# Reshaping an antibody interface against an ArsR family regulator

An arginine projects from a helix of the target, an ArsR family transcriptional regulator from Planctomycetia, offering a binder both a long stalk to pack against and a charged tip for hydrogen bonds. The site also includes helical leucines, acidic side chains and aromatic residues on strands.

Target sequence: MTAAMSQPSEPSDVPGVDACASYLKALADPHRLQIIRALQQGAMSVSDIALLLELEIANASHHLRVLYHAQIVTTHKEGKFVYYDLNPAFLKSKAASSFDFGCCKFDLRNLE

Starting antibody Fv: VH: QVQLQQSRAELARPGASVKMSCKASGYTATYLPMQWVKQRPGQALEWIGYIIPADGETKNNQKFKDKATLTADKSSSTAYMQLSSLTSDDSAVYYCARLFDVNEYWGQGTTLTVSS VL: DIVLTQSPAILSVTPGDSVSLSCRASQSVLKLLHWYQQRSHESPRLLITYAKHLASGIPSRFSGNGSGTDFTLNINSVETEDFGMYFCQQLAYLPSTFGGGTKLEIK

Backbone model:
Amino acid sequence: MTAAMSQPSEPSDVPGVDACASYLKALADPHRLQIIRALQQGAMSVSDIALLLELEIANASHHLRVLYHAQIVTTHKEGKFVYYDLNPAFLKSKAASSFDFGCCKFDLRNLE
Amino acid sequence: QVQLQQSRAELARPGASVKMSCKASGYTATYLPMQWVKQRPGQALEWIGYIIPADGETKNNQKFKDKATLTADKSSSTAYMQLSSLTSDDSAVYYCARLFDVNEYWGQGTTLTVSS
Amino acid sequence: DIVLTQSPAILSVTPGDSVSLSCRASQSVLKLLHWYQQRSHESPRLLITYAKHLASGIPSRFSGNGSGTDFTLNINSVETEDFGMYFCQQLAYLPSTFGGGTKLEIK
């Protein structure tokens, strides 16, 4: 399969293997995990994310594109600025540092 | 050039409610959080919560969930905070602030005095 | 909730001294920590974003470092306008929290 299968809107659906692997691949980077944790506080511009990661704007944009393509983040455009935010579908866990994909749950509090 | 202008000082009695405002002028990023912060005289800052003006989403500190209600009017670029069931502990300066790059903007503060 | 512990509570110095202010988090907040200055009767003023990045218009005598749980604000050669309160804020967990502050006062 070249794309993740869309699941029916069942209340307790768990993503299929391909979708789950896609999420894990997108999170397999320290910078992208830091981005996810920061976005729990609200949307951020690419400039703020670049400052957080201590990266050039182009490199920060790359990480955000990886997360966007995996559907982990969404974008908002207002004027000439683009802001990134977490996709609401992944905010089902109530732990402050927890991110829930259905098939797995990440607890970001214990990152070293 | 962005400025946050807060409403004038309030004097209230215990048990009343007040609604204070925070108006943004200049460039407005409605998808960024507008936060509210409490500071009692001589005390540290306490985070109350934030609102995202674009869609009205809020995140509240649990400590304030029954005290503070956050709303926004996107068309007037104004955020509001209503404080209910006032007590003397609610006497403080209240700030609005918007997080944005290295150019974070703070309002001048609204002083609330609750006295019998 | 993440507790931010600032020390010392009061720091008495002479203008020209160099000082370090500490902010310690009860668990890792990565680099999601800001520093603020608040002079008497003023709104907070952003000094440092993301542990180490100097905010716009802030003099280079201010600097920050740290990651995880231990953060430091440094003021090289304190000037008279630097006296006041200093706070840290963490942005890694909801609710966002502030430290109790350090008062920088003239000796």

All structures and binding effects described here are computed, and none has been measured. Binder residues carry the prefix HC (heavy chain) or LC (light chain), while residues without a prefix belong to the target. Numbering is sequential along each chain. Each design is made from, and compared with, the best so far, called the reference.

## Design 1

The variant carrying LC p.Ser28Glu, p.Leu30Asn, p.Leu91Thr and p.Tyr93Asp is predicted to bind less tightly than the starting reference. Originally, LC Ser28, LC Leu30 and LC Tyr93 engage Arg37 through packing and hydrogen bonds, while the LC Leu91 backbone bonds to Gln41. Acidic side chains might seem natural partners for arginine, but the variant has no reliable pose, and no single substitution can be blamed.

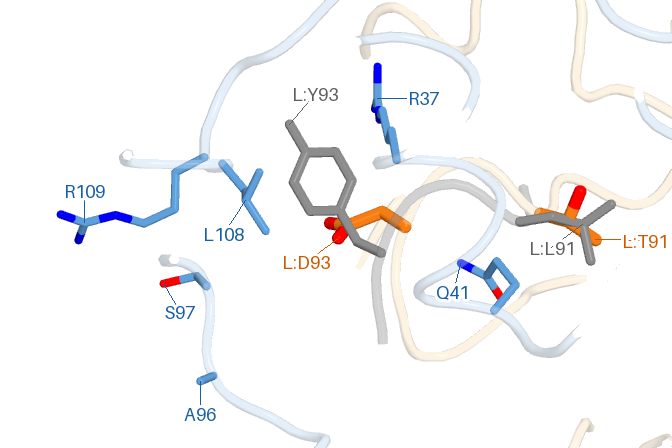
LC p.Tyr93Asp and p.Leu91Thr near Arg37 and Gln41, with old side chains gray, new ones orange and target residues blue. Each close-up shows one of several predicted models, with close polar atoms joined by dashes; the text goes by what most predictions agree on, which may be fewer bonds.

## Design 2

The LC p.Leu91Asn substitution reduces predicted affinity. The leucine, in CDR-L3, hydrogen-bonds to Gln41 through its backbone, and the variant cannot be placed with confidence. Asparagine has the same backbone groups, so this contact does not explain the loss; leucine may help shape the loop.

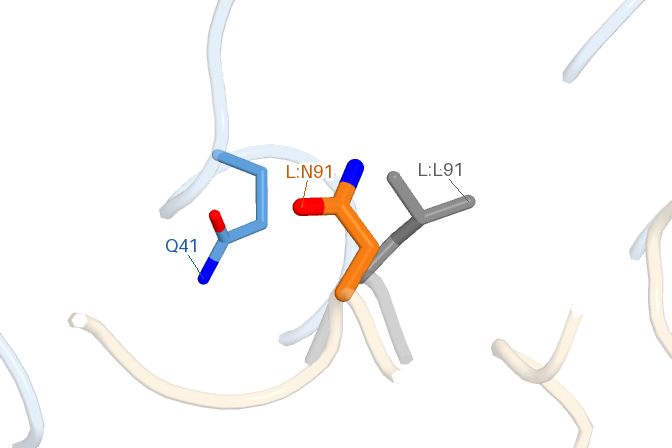
LC p.Leu91Asn beside Gln41.

## Design 3

LC p.Tyr50Lys: a worse binder, by prediction. This CDR-L2 tyrosine lies against Met44, Asp48, Leu51 and Leu52. Lysine could in principle pair with Asp48, but no dependable pose emerges. The largely nonpolar patch probably suits a broad ring better than a flexible, charged chain.

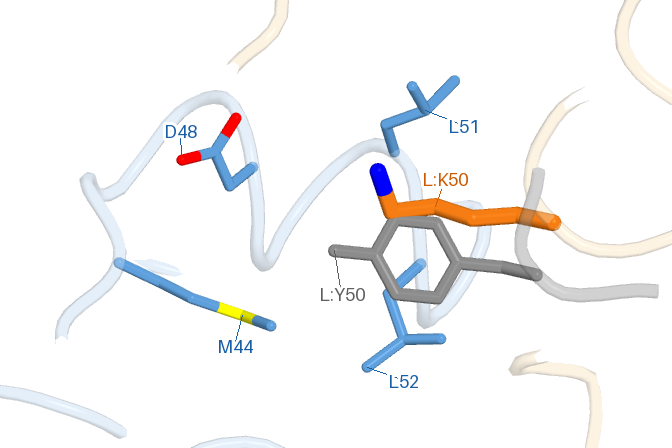
LC p.Tyr50Lys with Met44, Asp48, Leu51 and Leu52.

## Design 4

Under HC p.Pro33Ser and p.Phe100Tyr with LC p.Tyr50Val and p.Leu91Ile, modelled binding is worse. In the reference, HC Pro33 only grazes Gly42 and Ala43, and HC Phe100 grazes Asp48. The LC substitutions remove the ring covering the leucine patch and alter the residue bonded to Gln41. Lost packing is a plausible cause, but the pose is uncertain and the effects cannot be separated.

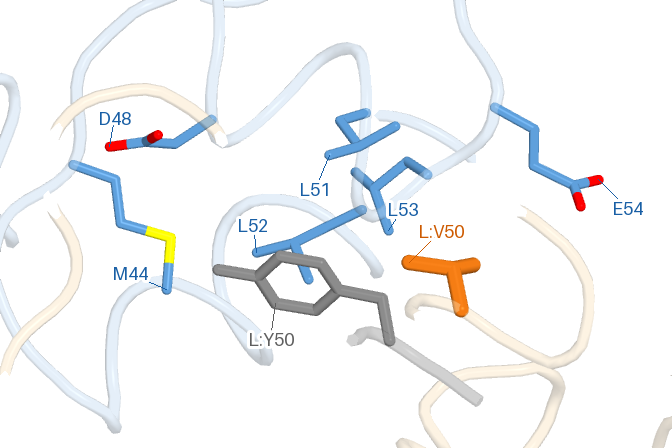
LC p.Tyr50Val near Met44, Asp48, Leu51 and Leu52.

## Design 5

The variant with LC p.Val29Lys, p.Lys31Ser, p.Tyr50His and p.Leu91Phe is expected to bind less tightly than the reference. LC Val29 has no steady target contact, but LC Lys31 forms a salt bridge with Glu54 that serine cannot reproduce. Histidine offers the leucine patch a smaller, more polar ring, and phenylalanine adds bulk beside Gln41. Without a trustworthy pose, these remain possible causes only.

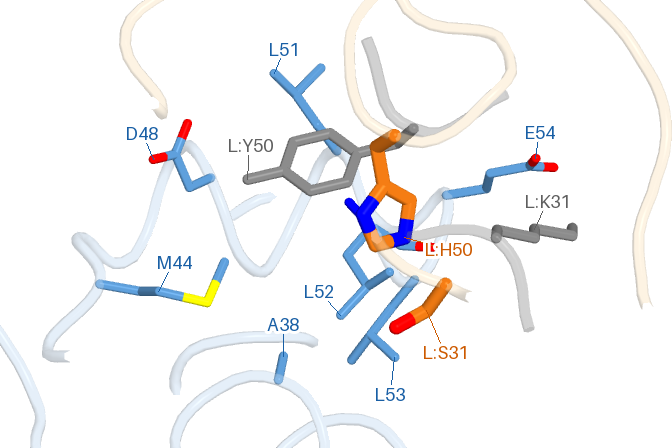
LC p.Tyr50His and p.Lys31Ser near Leu51, Leu52 and Glu54, with the variant laid onto the earlier design's pose.

## Design 6

The HC p.Leu32Ala substitution greatly enhances predicted affinity. Leucine at this CDR-H1 position packs against Tyr83, whereas alanine scarcely reaches it. Meanwhile, HC Tyr31 gains a backbone hydrogen bond to Edge-free Glu78, and HC Val102 gains packing against Leu51. The smaller side chain may let the surrounding loops settle closer to the target. This design becomes the reference.

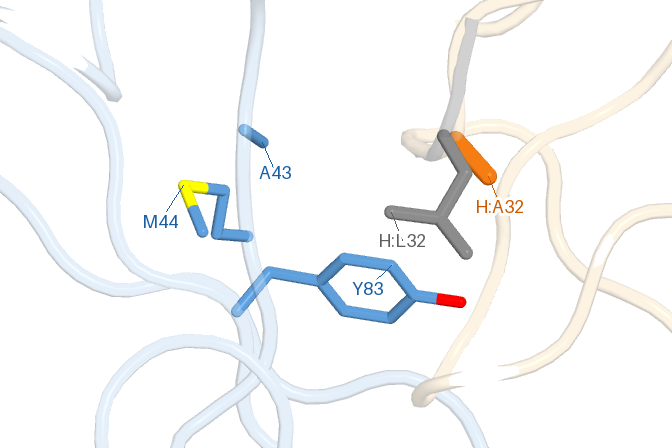
HC p.Leu32Ala with Ala43, Met44 and Tyr83.

## Design 7

HC p.Tyr31Thr: a far worse predicted binder. The tyrosine rests against His76, Glu78 and Tyr83 and bonds to Glu78 through its backbone. With threonine, no convincing bound arrangement is found. A short, branched side chain is probably unable to span these strand residues.

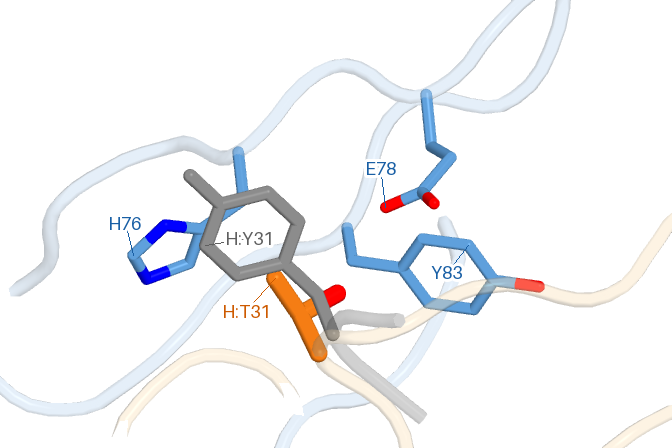
HC p.Tyr31Thr with His76, Glu78 and Tyr83.

## Design 8

Under HC p.Tyr31Trp, computed binding is better. Tryptophan keeps the packing against His76, Glu78 and Tyr83 as well as the backbone bond, and its larger ring system likely covers this surface more fully. HC Pro33 and HC Ile52 gain packing against Ala43, although HC Asp55 now approaches the like-charged Asp85. The substitution joins HC Ala32 in the reference.

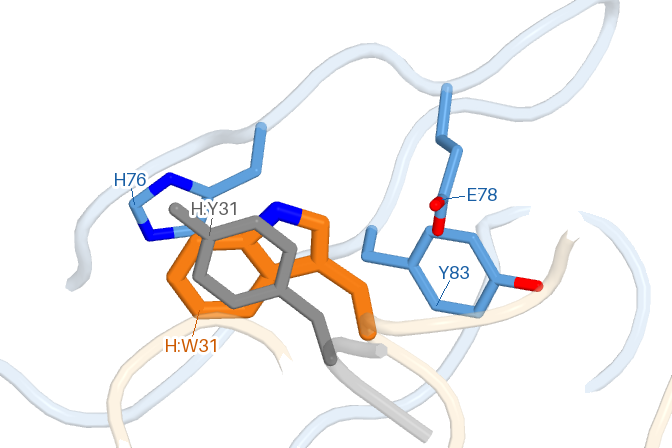
HC p.Tyr31Trp with His76, Glu78 and Tyr83.

## Design 9

The LC p.Leu30Phe variant is predicted to bind about as tightly as the reference. In the current pose, this CDR-L1 leucine contacts Arg37, Leu111 and Glu112. Phenylalanine keeps Arg37 and trades the others for Gln34, apparently an even exchange. The reference retains leucine.

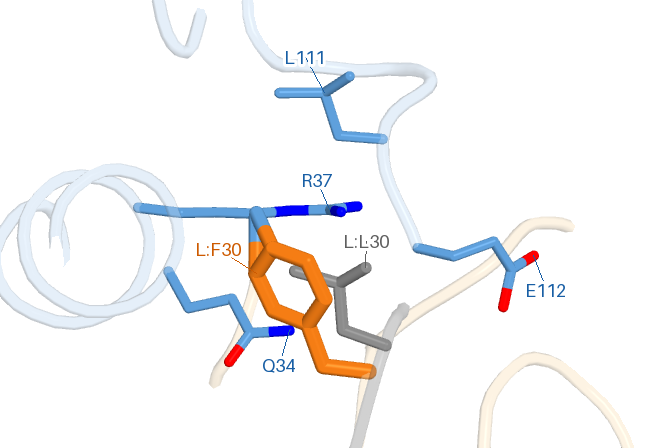
LC p.Leu30Phe with Gln34, Arg37, Leu111 and Glu112.

## Design 10

The HC p.Phe100Trp substitution reduces modelled affinity. This CDR-H3 phenylalanine packs against Phe81, and tryptophan reaches Tyr83 as well. However, HC Ile52 loses its packing against Ala43, and HC Asp55 leaves the vicinity of Asp85. The extra bulk may displace CDR-H2, costing more than the local contact returns.

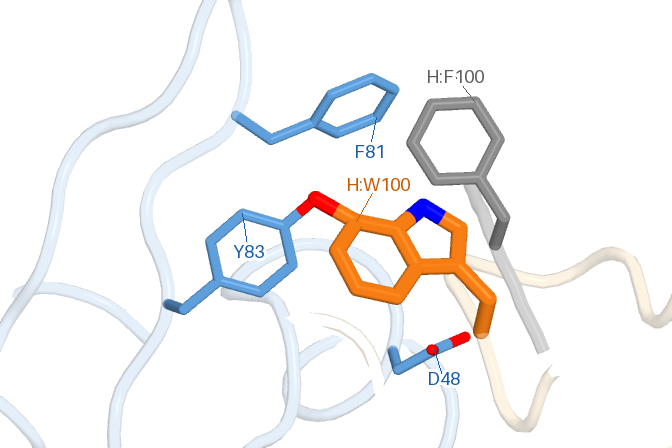
HC p.Phe100Trp with Asp48, Phe81 and Tyr83.

## Design 11

HC p.Ile52Ser: a much worse binder, as computed. Isoleucine extends from CDR-H2 onto the target loop at Gly42 and Ala43, while serine makes no lasting contact. These small residues leave a shallow surface that seems to need a nonpolar partner with sufficient reach.

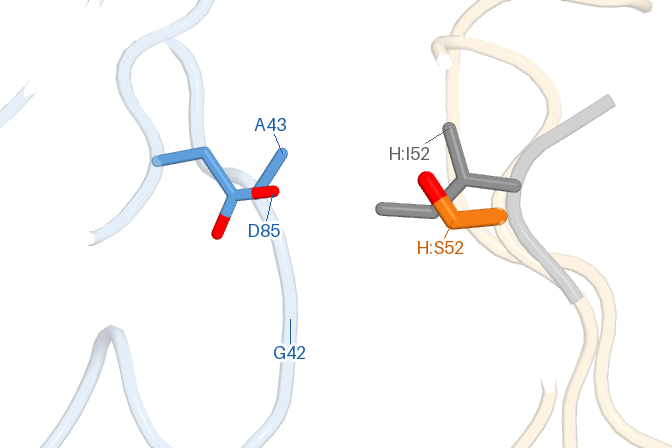
HC p.Ile52Ser with Gly42, Ala43 and Asp85.

## Design 12

Under LC p.Leu32Arg, predicted binding is far worse. This CDR-L1 leucine nestles among Arg37, Ala38 and Leu52; arginine retains only Leu52. HC Pro33 loses its packing against Gly42 and Ala43, and HC Tyr50 leaves Gly42. New contacts, including a bond from HC Tyr50 to the Gln41 backbone, do not compensate. A long, positive side chain beside Arg37 probably shifts the whole interface.

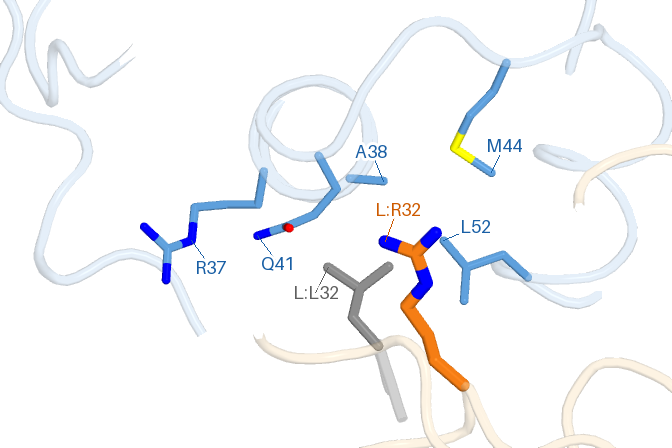
LC p.Leu32Arg near Arg37, Ala38 and Leu52.

## Design 13

The variant combining HC p.Leu99Phe, p.Phe100Gln and p.Val102Gly with LC p.Ala92Gly is predicted to bind more tightly than the reference. HC Phe99 and HC Gln100 preserve their predecessors' packing against Asp48 and Phe81, respectively. HC Gly102 exchanges valine's packing against Ser47, Asp48 and Leu51 for a backbone hydrogen bond to Asp48. Similarly, LC Gly92 exchanges packing against Arg37 for backbone bonds to Arg37 and Ser97.

Elsewhere, HC Ala29 gains contact with Tyr83, LC Ser28 with Arg37 and LC His53 with Glu54, while HC Pro33 loses Ala43 and LC Tyr50 loses Met44 and Asp48. The glycines may allow a closer backbone approach, though no substitution is tested alone. All four enter the reference.

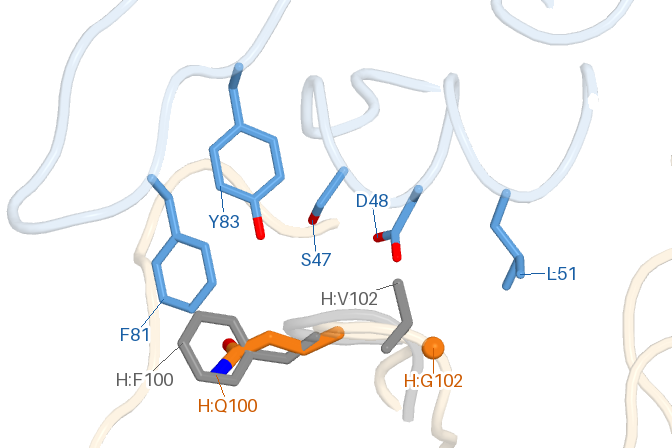
HC p.Phe100Gln and p.Val102Gly with Ser47, Asp48, Leu51, Phe81 and Tyr83.

## Design 14

Together, HC p.Phe99Arg and LC p.Val29Leu, p.Thr49Val and p.Tyr50Lys sharply reduce expected affinity. HC Arg99 keeps contact with Asp48 and adds Leu52. LC Leu29 loses a faint contact with Arg37, and framework residue LC Val49 remains peripheral. LC Lys50 gives up the tyrosine's packing against Leu51 and Leu52, bonding instead to Gln34 and the Leu53 backbone. HC Gln100 also loses Phe81, and LC Ser28 its bond to Arg37. Design 3 makes the lysine a suspect, but its share is unknown.

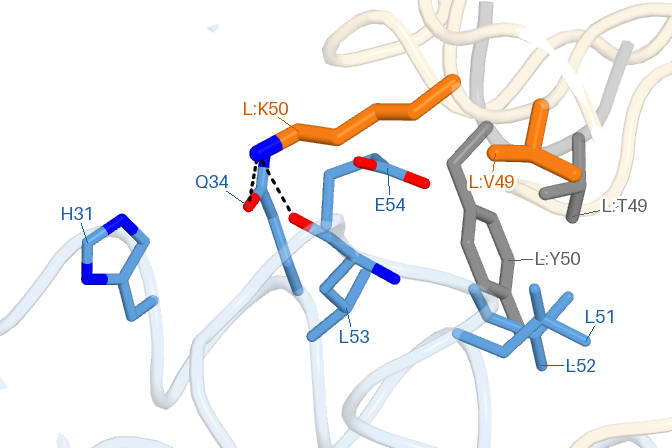
LC p.Tyr50Lys and p.Thr49Val near Gln34, Leu51, Leu52 and Leu53, with the old binder laid onto the new pose.

## Design 15

HC p.Asp55Asn: essentially no change in predicted binding. This CDR-H2 aspartate sits close to Asp85, whereas neutral asparagine only brushes it. Removing the like charge brings no clear gain, suggesting that any repulsion is mild. The aspartate stays.

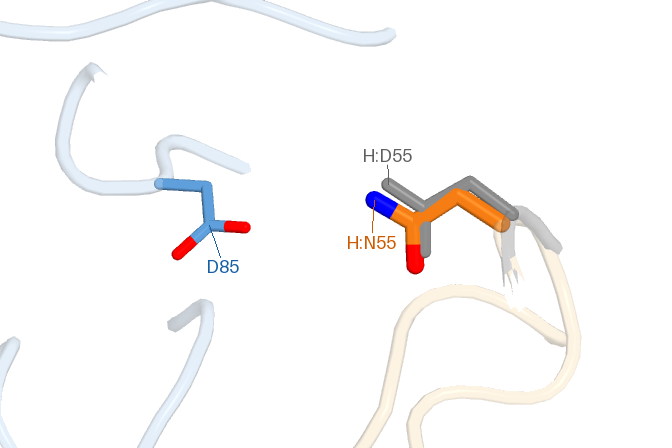
HC p.Asp55Asn beside Asp85.

## Design 16

Under HC p.Ile52Val, modelled binding is worse. Valine is only one carbon smaller, yet it loses isoleucine's contact with Ala43. HC Gln100 also leaves Phe81, while new hydrogen bonds link HC Tyr50 to the Gly42 backbone and HC Asp101 to Ser47. Taken with the serine result, this suggests that both length and nonpolar character matter here.

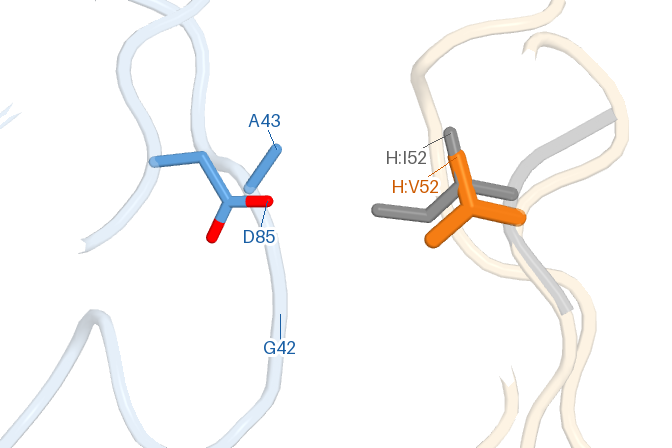
HC p.Ile52Val with Gly42, Ala43 and Asp85.

## Design 17

The variant with HC p.Trp31Tyr, p.Gly102Val and p.Asn103Thr plus LC p.Gly92Ala is computed to bind far less tightly than the reference. HC Tyr31 keeps the backbone bond to Glu78 and adds a bond to His76, but no longer packs against Glu78. HC Val102 regains its earlier packing and still bonds to Asp48. LC Ala92 trades the backbone bonds to Arg37 and Ser97 for packing against Arg37, and HC position 103 has no steady contact in either form.

Although HC Asp101 gains hydrogen bonds, HC Ile52 loses Ala43, LC His53 loses Glu54 and LC Tyr93 loses its bond to Gln41. Three substitutions reverse earlier accepted changes, but the loss cannot be assigned to any one.

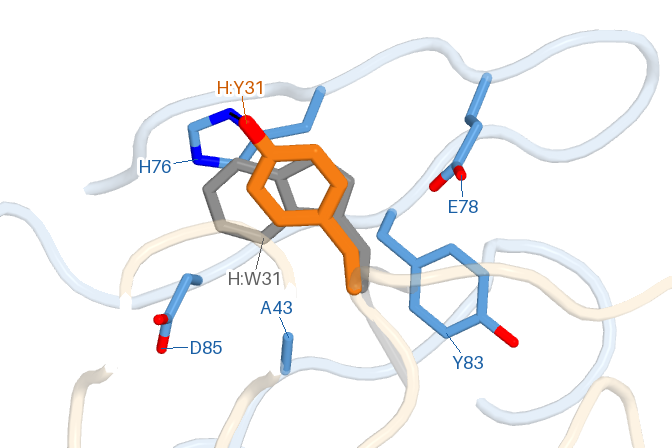
HC p.Trp31Tyr near His76, Glu78 and Tyr83.

## Design 18

The HC p.Phe99Asp substitution reduces predicted affinity. Phenylalanine lies against Asp48, whereas aspartate only skims Asp48 and Tyr83. LC Tyr50 regains Met44, but LC His53 loses Glu54. Lost packing and a negative charge near Asp48 are both plausible causes.

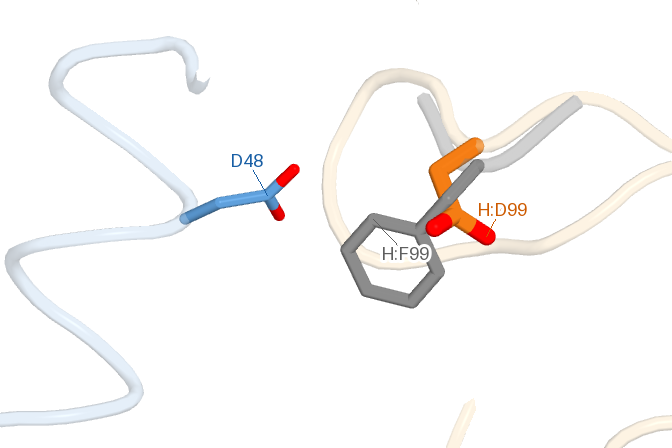
HC p.Phe99Asp beside Asp48.

## The resulting binder

Design 13 is the best overall, with a confidently modelled interface and far better predicted binding than the start. It carries HC p.Tyr31Trp, p.Leu32Ala, p.Leu99Phe, p.Phe100Gln and p.Val102Gly, together with LC p.Ala92Gly.

Final sequence: VH: QVQLQQSRAELARPGASVKMSCKASGYTATWAPMQWVKQRPGQALEWIGYIIPADGETKNNQKFKDKATLTADKSSSTAYMQLSSLTSDDSAVYYCARFQDGNEYWGQGTTLTVSS VL: DIVLTQSPAILSVTPGDSVSLSCRASQSVLKLLHWYQQRSHESPRLLITYAKHLASGIPSRFSGNGSGTDFTLNINSVETEDFGMYFCQQLGYLPSTFGGGTKLEIK

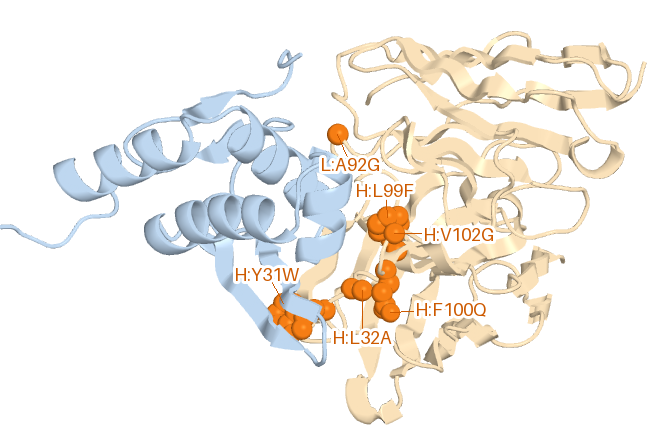
The final complex, with the target pale blue, the binder pale orange and side chains that differ from the start as orange spheres.

## What this target wants from a binder

Against the strand surface of His76, Glu78 and Tyr83, the predictions favor a large aromatic residue at HC 31, preferably tryptophan, beside a small one at HC 32. They favor isoleucine at HC 52 to reach Ala43, leucine at LC 32 among Arg37, Ala38 and Leu52, tyrosine at LC 50 over Leu51 and Leu52, and leucine at LC 91 beside Gln41. Glycines at HC 102 and LC 92, whose backbones bond to Asp48 and Arg37, are favored as a group with HC Phe99 and HC Gln100. LC 30 tolerates phenylalanine, and HC 55 tolerates asparagine.

The predictions argue against shortening HC 31 or HC 52, enlarging HC 100 to tryptophan, and replacing the packing side chains at LC 32, LC 50 or HC 99 with charged ones, even where an opposite charge lies nearby.